# Editing a minibinder against LptC

The target is the LPS export ABC transporter periplasmic protein LptC from Spirochaetales.

Target sequence: MRTELILKKGFFSGLAILPFLFVSCSLDYGTQNEQQKRILPEMILSDVNFARIEKFEETATLQAATLEIFKEDDTIYGNDVSFKSYDNKKVTATGSSEFIKIDNRTSTYQLLGKTNINSIKNGITINSENLKWNDKTSQLTSDDTSVVTIHKLPDAKNNSSLTVTGSGFAFSALSLNYVFNGKVNATIETKN

Starting binder sequence: VVLRLDDDGNVLILRLIGDDGDEYRFEIYKVTADDDDDDDDIDDLADFLRRYFKVARLTIRRV

Every structure and outcome described here is a computer prediction, and no binding has been measured.

## Design 1: T59E

Q: Binder T59, in strand 4, makes no steady contact with the target. What happens if it becomes glutamate?

A: The modelled interface improves greatly, and T59E becomes the incumbent, the best design so far and the base for further edits. E59 makes no steady contact either. Elsewhere, binder G21 gains backbone hydrogen bonds with target K55 and F56, and binder D22 bonds to the K55 backbone. D22 gives up a salt bridge with target R52 but also escapes the like charge of target E54. The benefit appears to be indirect.

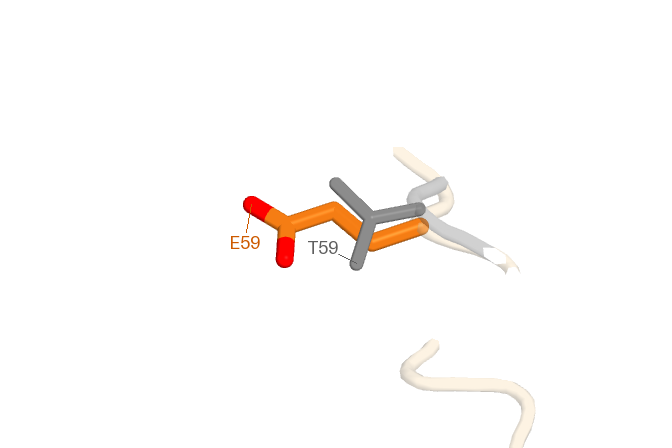
T59E, with no target residue near enough to draw; close-ups show the old side chain in gray, the new one in orange and target residues in blue. Throughout, dashed lines are the polar contacts of just the one model drawn; some don't hold up in repeat predictions, and the text doesn't count them.

## Design 2: Y52Q

Q: Binder Y52, in helix 1, packs against target I76, I102 and N104. How does glutamine fare in its place?

A: The modelled interface deteriorates, so the incumbent stays. Q52 hydrogen-bonds to target D74 and N104, but the ring's packing is gone, as are the binder's bonds to the target K55–F56 loop. In this background, the new polar contacts apparently do not repay those losses.

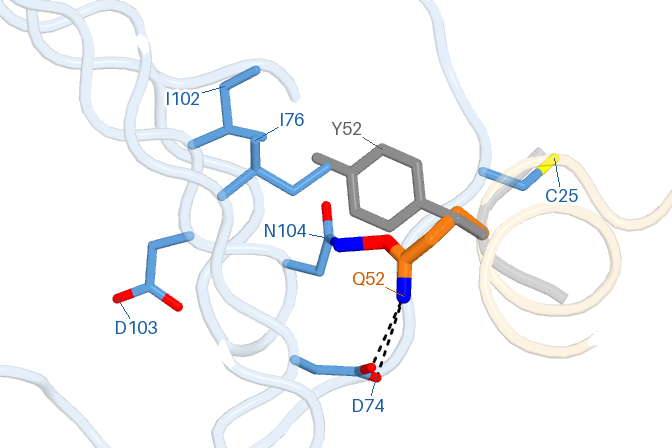
Y52Q beside target D74, I76, I102 and N104.

## Design 3: F26I/Y52Q

Q: Binder F26, in strand 3, rests on target F50, while binder Y52 touches target I76, I102 and N104. What follows from replacing both rings?

A: There is a large deterioration in the modelled interface, and the binder can no longer be placed reliably. Y52Q alone costs less, so F26I adds harm here. Isoleucine is hydrophobic too, but probably cannot match the broad face that phenylalanine offers target F50.

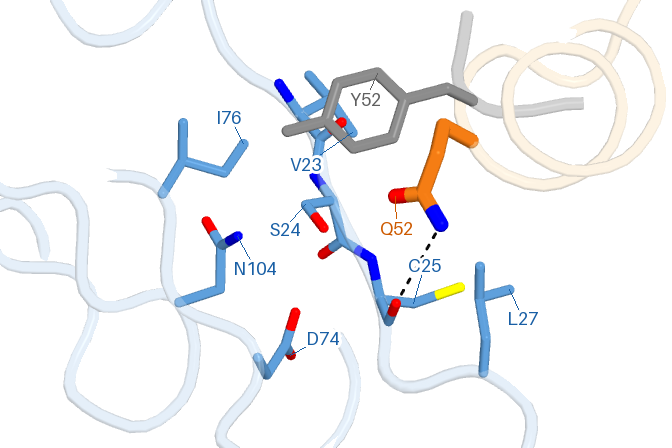
Y52Q with nearby target residues, including D74, I76 and N104.

## Design 4: R57E

Q: Binder R57, in strand 4, has no steady partner on the target. Does reversing its charge matter?

A: It does: the modelled interface deteriorates sharply. E57 has no steady partner either, yet the binder shifts and loses its bonds to target K55 and F56. Binder D22 returns to its salt bridge with target R52, close to the negative E54. The contacts do not reveal how the edit causes this shift.

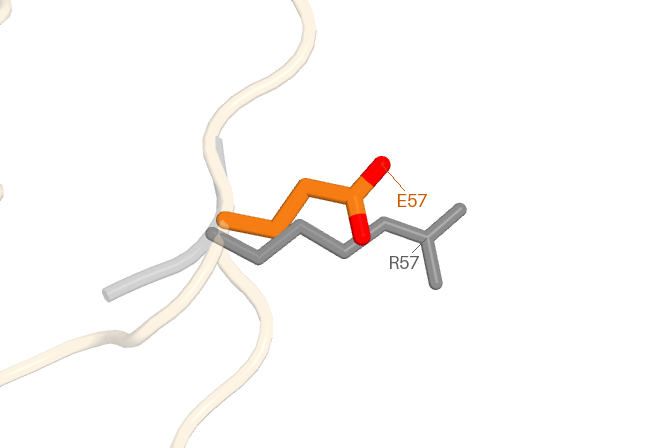
R57E, with the old binder laid onto the new pose and no target residue close enough to show.

## Design 5: L45F

Q: Binder L45, in helix 1, packs against target M43 and the target's own L45. What does a larger hydrophobic side chain do here?

A: With phenylalanine, the modelled interface deteriorates badly, and the incumbent is still T59E. Binder F45 keeps both partners and even reaches target I69, so the contacts do not explain the result. The rigid ring may fit poorly between the helix and the target.

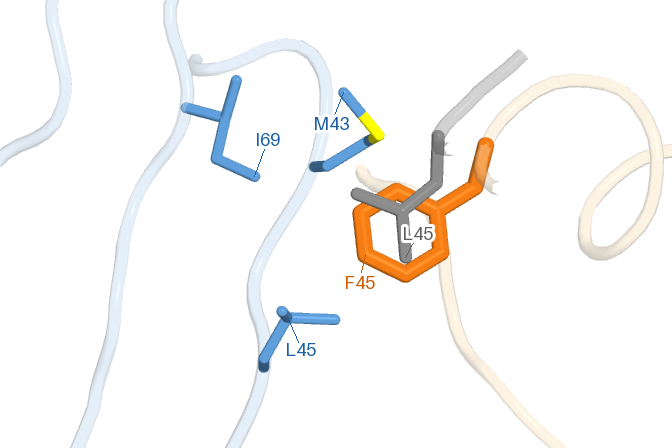
L45F next to target M43, L45 and I69.

## Design 6: L3S/Y52Q

Q: Binder L3, in strand 1, makes no steady target contact, and binder Y52 lies against target I76, I102 and N104. What comes of pairing serine at 3 with glutamine at 52?

A: The modelled interface improves, and both edits join T59E in the incumbent. Binder S3 has no steady target contact, Q52 packs on target D74, and binder G21 loses its bonds to target K55 and F56. Only L3S separates this design from design 2, so it makes the difference when Q52 is present. It may act through the binder's own fold, since the contacts offer no explanation.

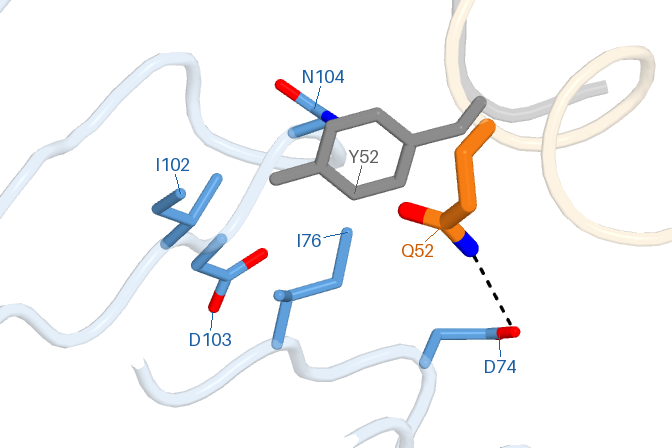
Y52Q among target D74, I76, I102 and N104.

## Design 7: R25M/K30F

Q: In strand 3, binder R25 pairs backbones with target A51, touches target I53 and forms a salt bridge with target E58. Binder K30 pairs backbones with target S46. How do two hydrophobic replacements fare?

A: The modelled interface deteriorates severely, leaving no dependable binding pose, and neither edit is kept. Methionine cannot form the salt bridge, and a bulky ring at 30 might disturb the strand pairing, but this design cannot separate the two effects.

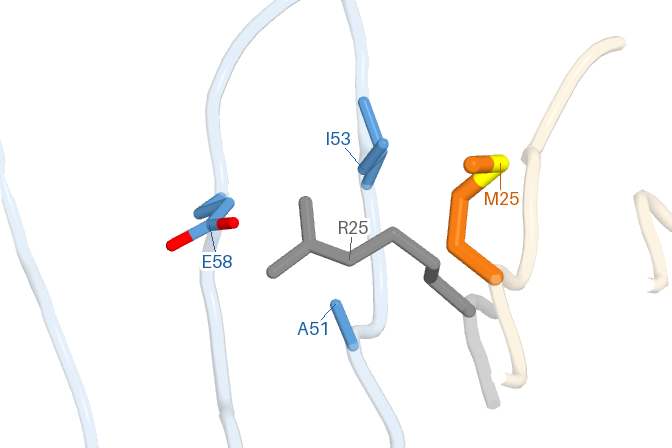
R25M near target A51, I53 and E58.

## Design 8: E27N/V31A

Q: Binder E27 makes backbone hydrogen bonds with target N49, and binder V31 packs on target L45. What if these strand 3 residues become asparagine and alanine?

A: Here the modelled interface deteriorates greatly, and the binder's position becomes uncertain. Alanine offers target L45 less hydrophobic surface, and both new residues favor strands less than those they replace. Either edit could be responsible.

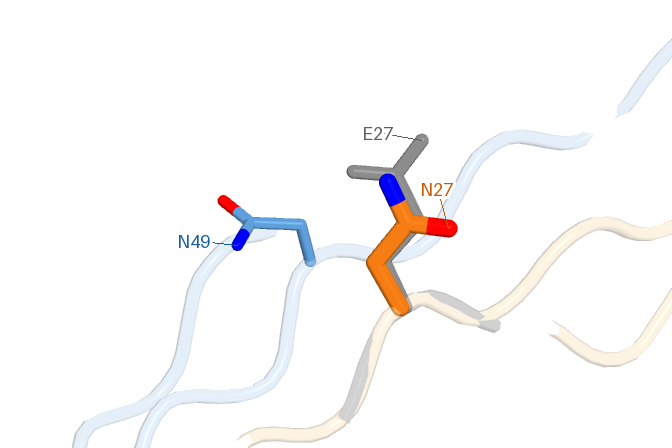
E27N beside target N49.

## Design 9: R25V/E27S

Q: Binder R25 contacts target A51, I53 and E58, and binder E27 pairs with target N49. What do the shorter valine and serine do?

A: The modelled interface is essentially unchanged, and the incumbent stays. Binder V25 and S27 keep the backbone bonds to target A51 and N49, although position 25 loses its I53 packing and E58 salt bridge. Binder Q52 gains a hydrogen bond to target N104. The backbone seems to matter most at 25 and 27, so loss of the salt bridge alone is unlikely to explain design 7.

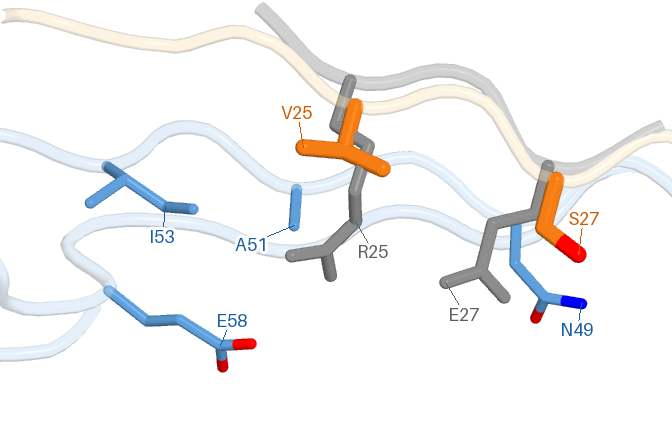
R25V/E27S with target N49, A51, I53 and E58.

## Design 10: F48W/K54G

Q: Binder F48, in helix 1, sits against target I69, K71, D74 and I76, while binder K54, in a loop, has no steady target contact. What is the effect of tryptophan and glycine?

A: Together they improve the modelled interface, and both enter the incumbent. W48 keeps the same partners, and G54 has none. Binder L45 now reaches target I69, and binder G21 regains its bonds to target K55 and F56. The larger ring may cover its patch better, or glycine may ease the turn after the helix; neither edit is tested alone.

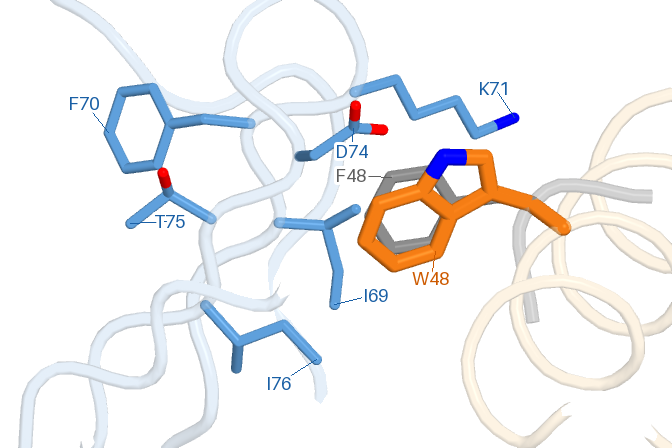
F48W against target I69, K71, D74 and I76.

## Design 11: F26I/A33I

Q: Along strand 3, binder F26 touches target F50 and binder A33 touches target M43. How does isoleucine do at both positions?

A: The modelled interface deteriorates steeply, with no trustworthy placement of the binder. This echoes design 3 and casts more suspicion on F26I, although a larger side chain at 33 could also crowd target M43.

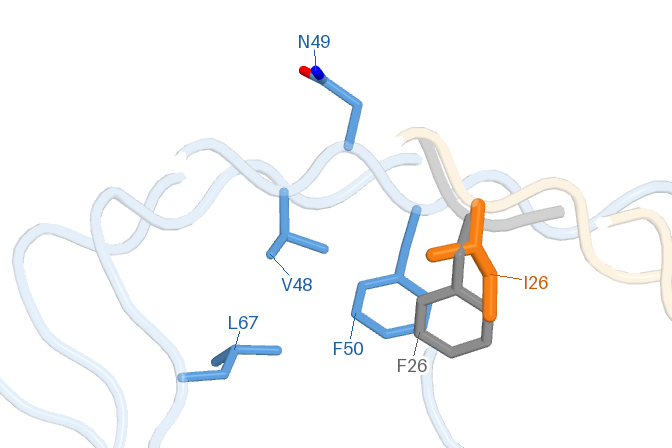
F26I near target V48, N49, F50 and L67.

## Design 12: F26I/D34L

Q: Binder F26 lies on target F50, and binder D34, in the loop after strand 3, pairs backbones with target E42. What happens with isoleucine and leucine?

A: A large deterioration of the modelled interface follows. Binder I26 still touches target F50, and L34 keeps the backbone bond while adding packing on target P41 and I44. However, binder G21 lets go of target K55 and F56, and binder L45 leaves target I69. Every design with F26I fares poorly, suggesting that the ring matters, though that edit never appears alone.

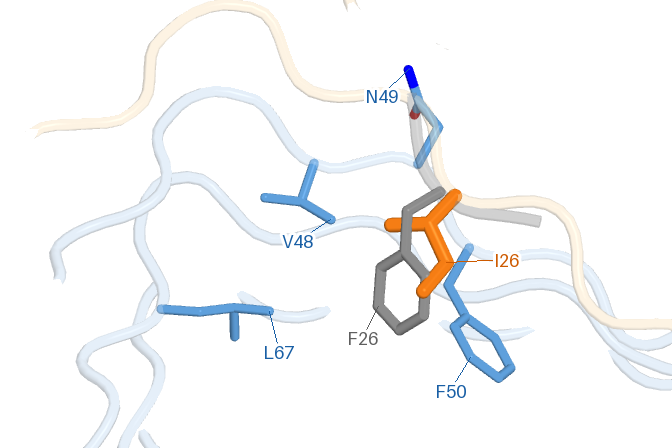
F26I with target F50 and the surrounding V48, N49 and L67.

## Design 13: L49E/F53L

Q: In helix 1, binder L49 only grazes target I76, and binder F53 packs on target F50. What results from glutamate at 49 and leucine at 53?

A: The modelled interface deteriorates heavily, and no reliable arrangement of the complex emerges. Glutamate puts a charge near a hydrophobic patch, while leucine removes a ring from target F50. Either could upset the helix's packing.

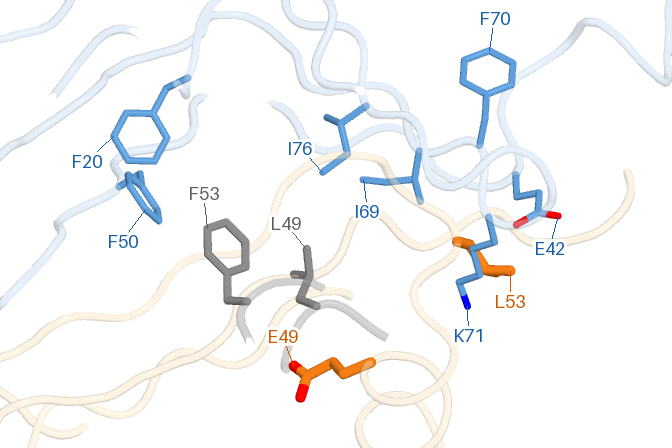
L49E/F53L laid onto the earlier design's pose, with target residues including F50, I69 and I76.

## Design 14: V2I/K30V

Q: Binder V2, near the N terminus, has no steady target contact, and binder K30 pairs backbones with target S46. How do isoleucine and valine fare?

A: Under these edits the modelled interface deteriorates greatly. Neither new residue holds a steady target contact. Binder Y29 and T32 lose backbone bonds to target D47 and I44, and binder V31 leaves target L45. The damage centers on position 30, which points toward K30V without excluding V2I. Valine usually suits strands, so the cause is unclear.

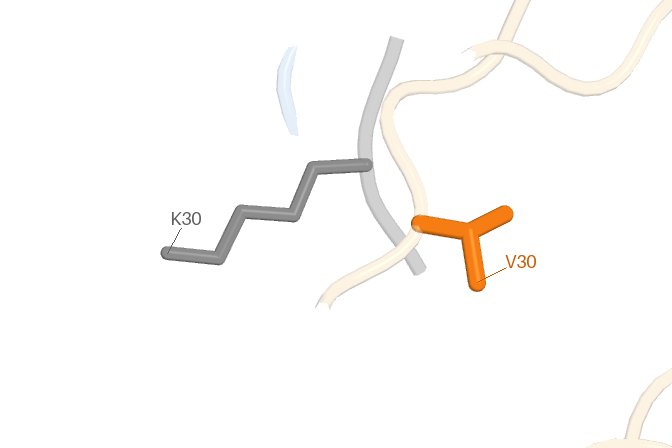
K30V, with the old binder laid onto the new pose and no target residue within drawing range.

## Design 15: V2Q/E23K

Q: Binder V2 lacks a steady target partner, while binder E23, in strand 3, pairs backbones with target I53 and packs against it. What do glutamine and lysine bring?

A: The modelled interface deteriorates substantially, so the incumbent stands. Binder Q2 makes no steady contact, and K23 keeps the backbone bond but loses the packing. The binder shifts, and its bonds to target K55 and F56 disappear. A positive charge near target R52 and K55 may be unwelcome, but V2Q could also contribute.

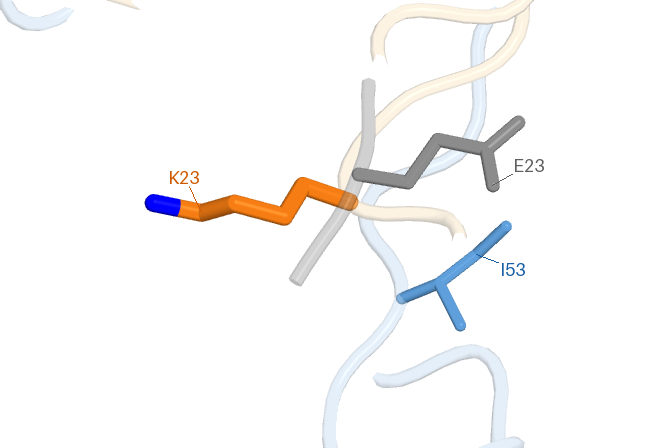
E23K beside target I53.

## What this target wants

The best design overall is design 10, carrying L3S/F48W/Y52Q/K54G/T59E. Its modelled interface is confidently predicted and greatly improved over the start.

Final binder sequence: VVSRLDDDGNVLILRLIGDDGDEYRFEIYKVTADDDDDDDDIDDLADWLRRQFGVARLEIRRV

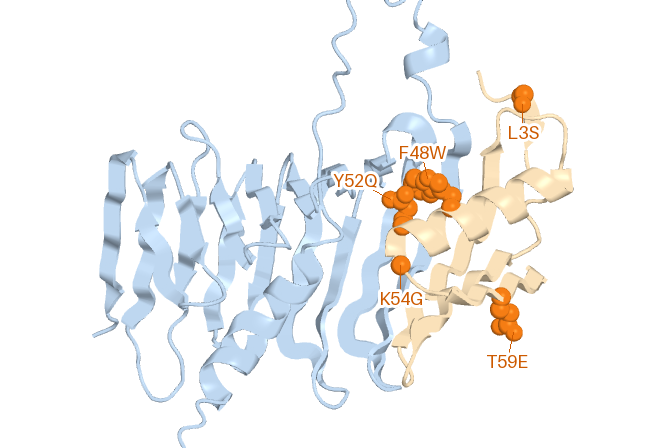
The final complex, with the target in pale blue, the binder in pale orange and side chains that differ from the start as orange spheres.

The predictions favor a binder strand, with its flanking residues from G21 to D34, that pairs backbones with the target from F56 to E42. Binder positions 25 and 27 tolerate valine and serine together. Hydrophobic packing accompanies this pairing: the aromatic binder residues Y24, F26 and F53 meet target F50, while binder I28, V31 and A33 cover target V48, L45 and M43.

On the binder's helix, the models favor leucine at 45 and a large aromatic at 48, against target I69 and I76. Polar Q52 reaches target D74 and N104, but is favored only in designs that also carry L3S. Positions without steady target contacts also count, with glutamate preferred at binder 59 and arginine at 57.

The clearest edits to avoid are L45F and R57E, followed by F26I. The predictions also discourage hydrophobic replacements for binder K30, as well as E23K, V31A and L49E/F53L, though each is seen only in a paired edit.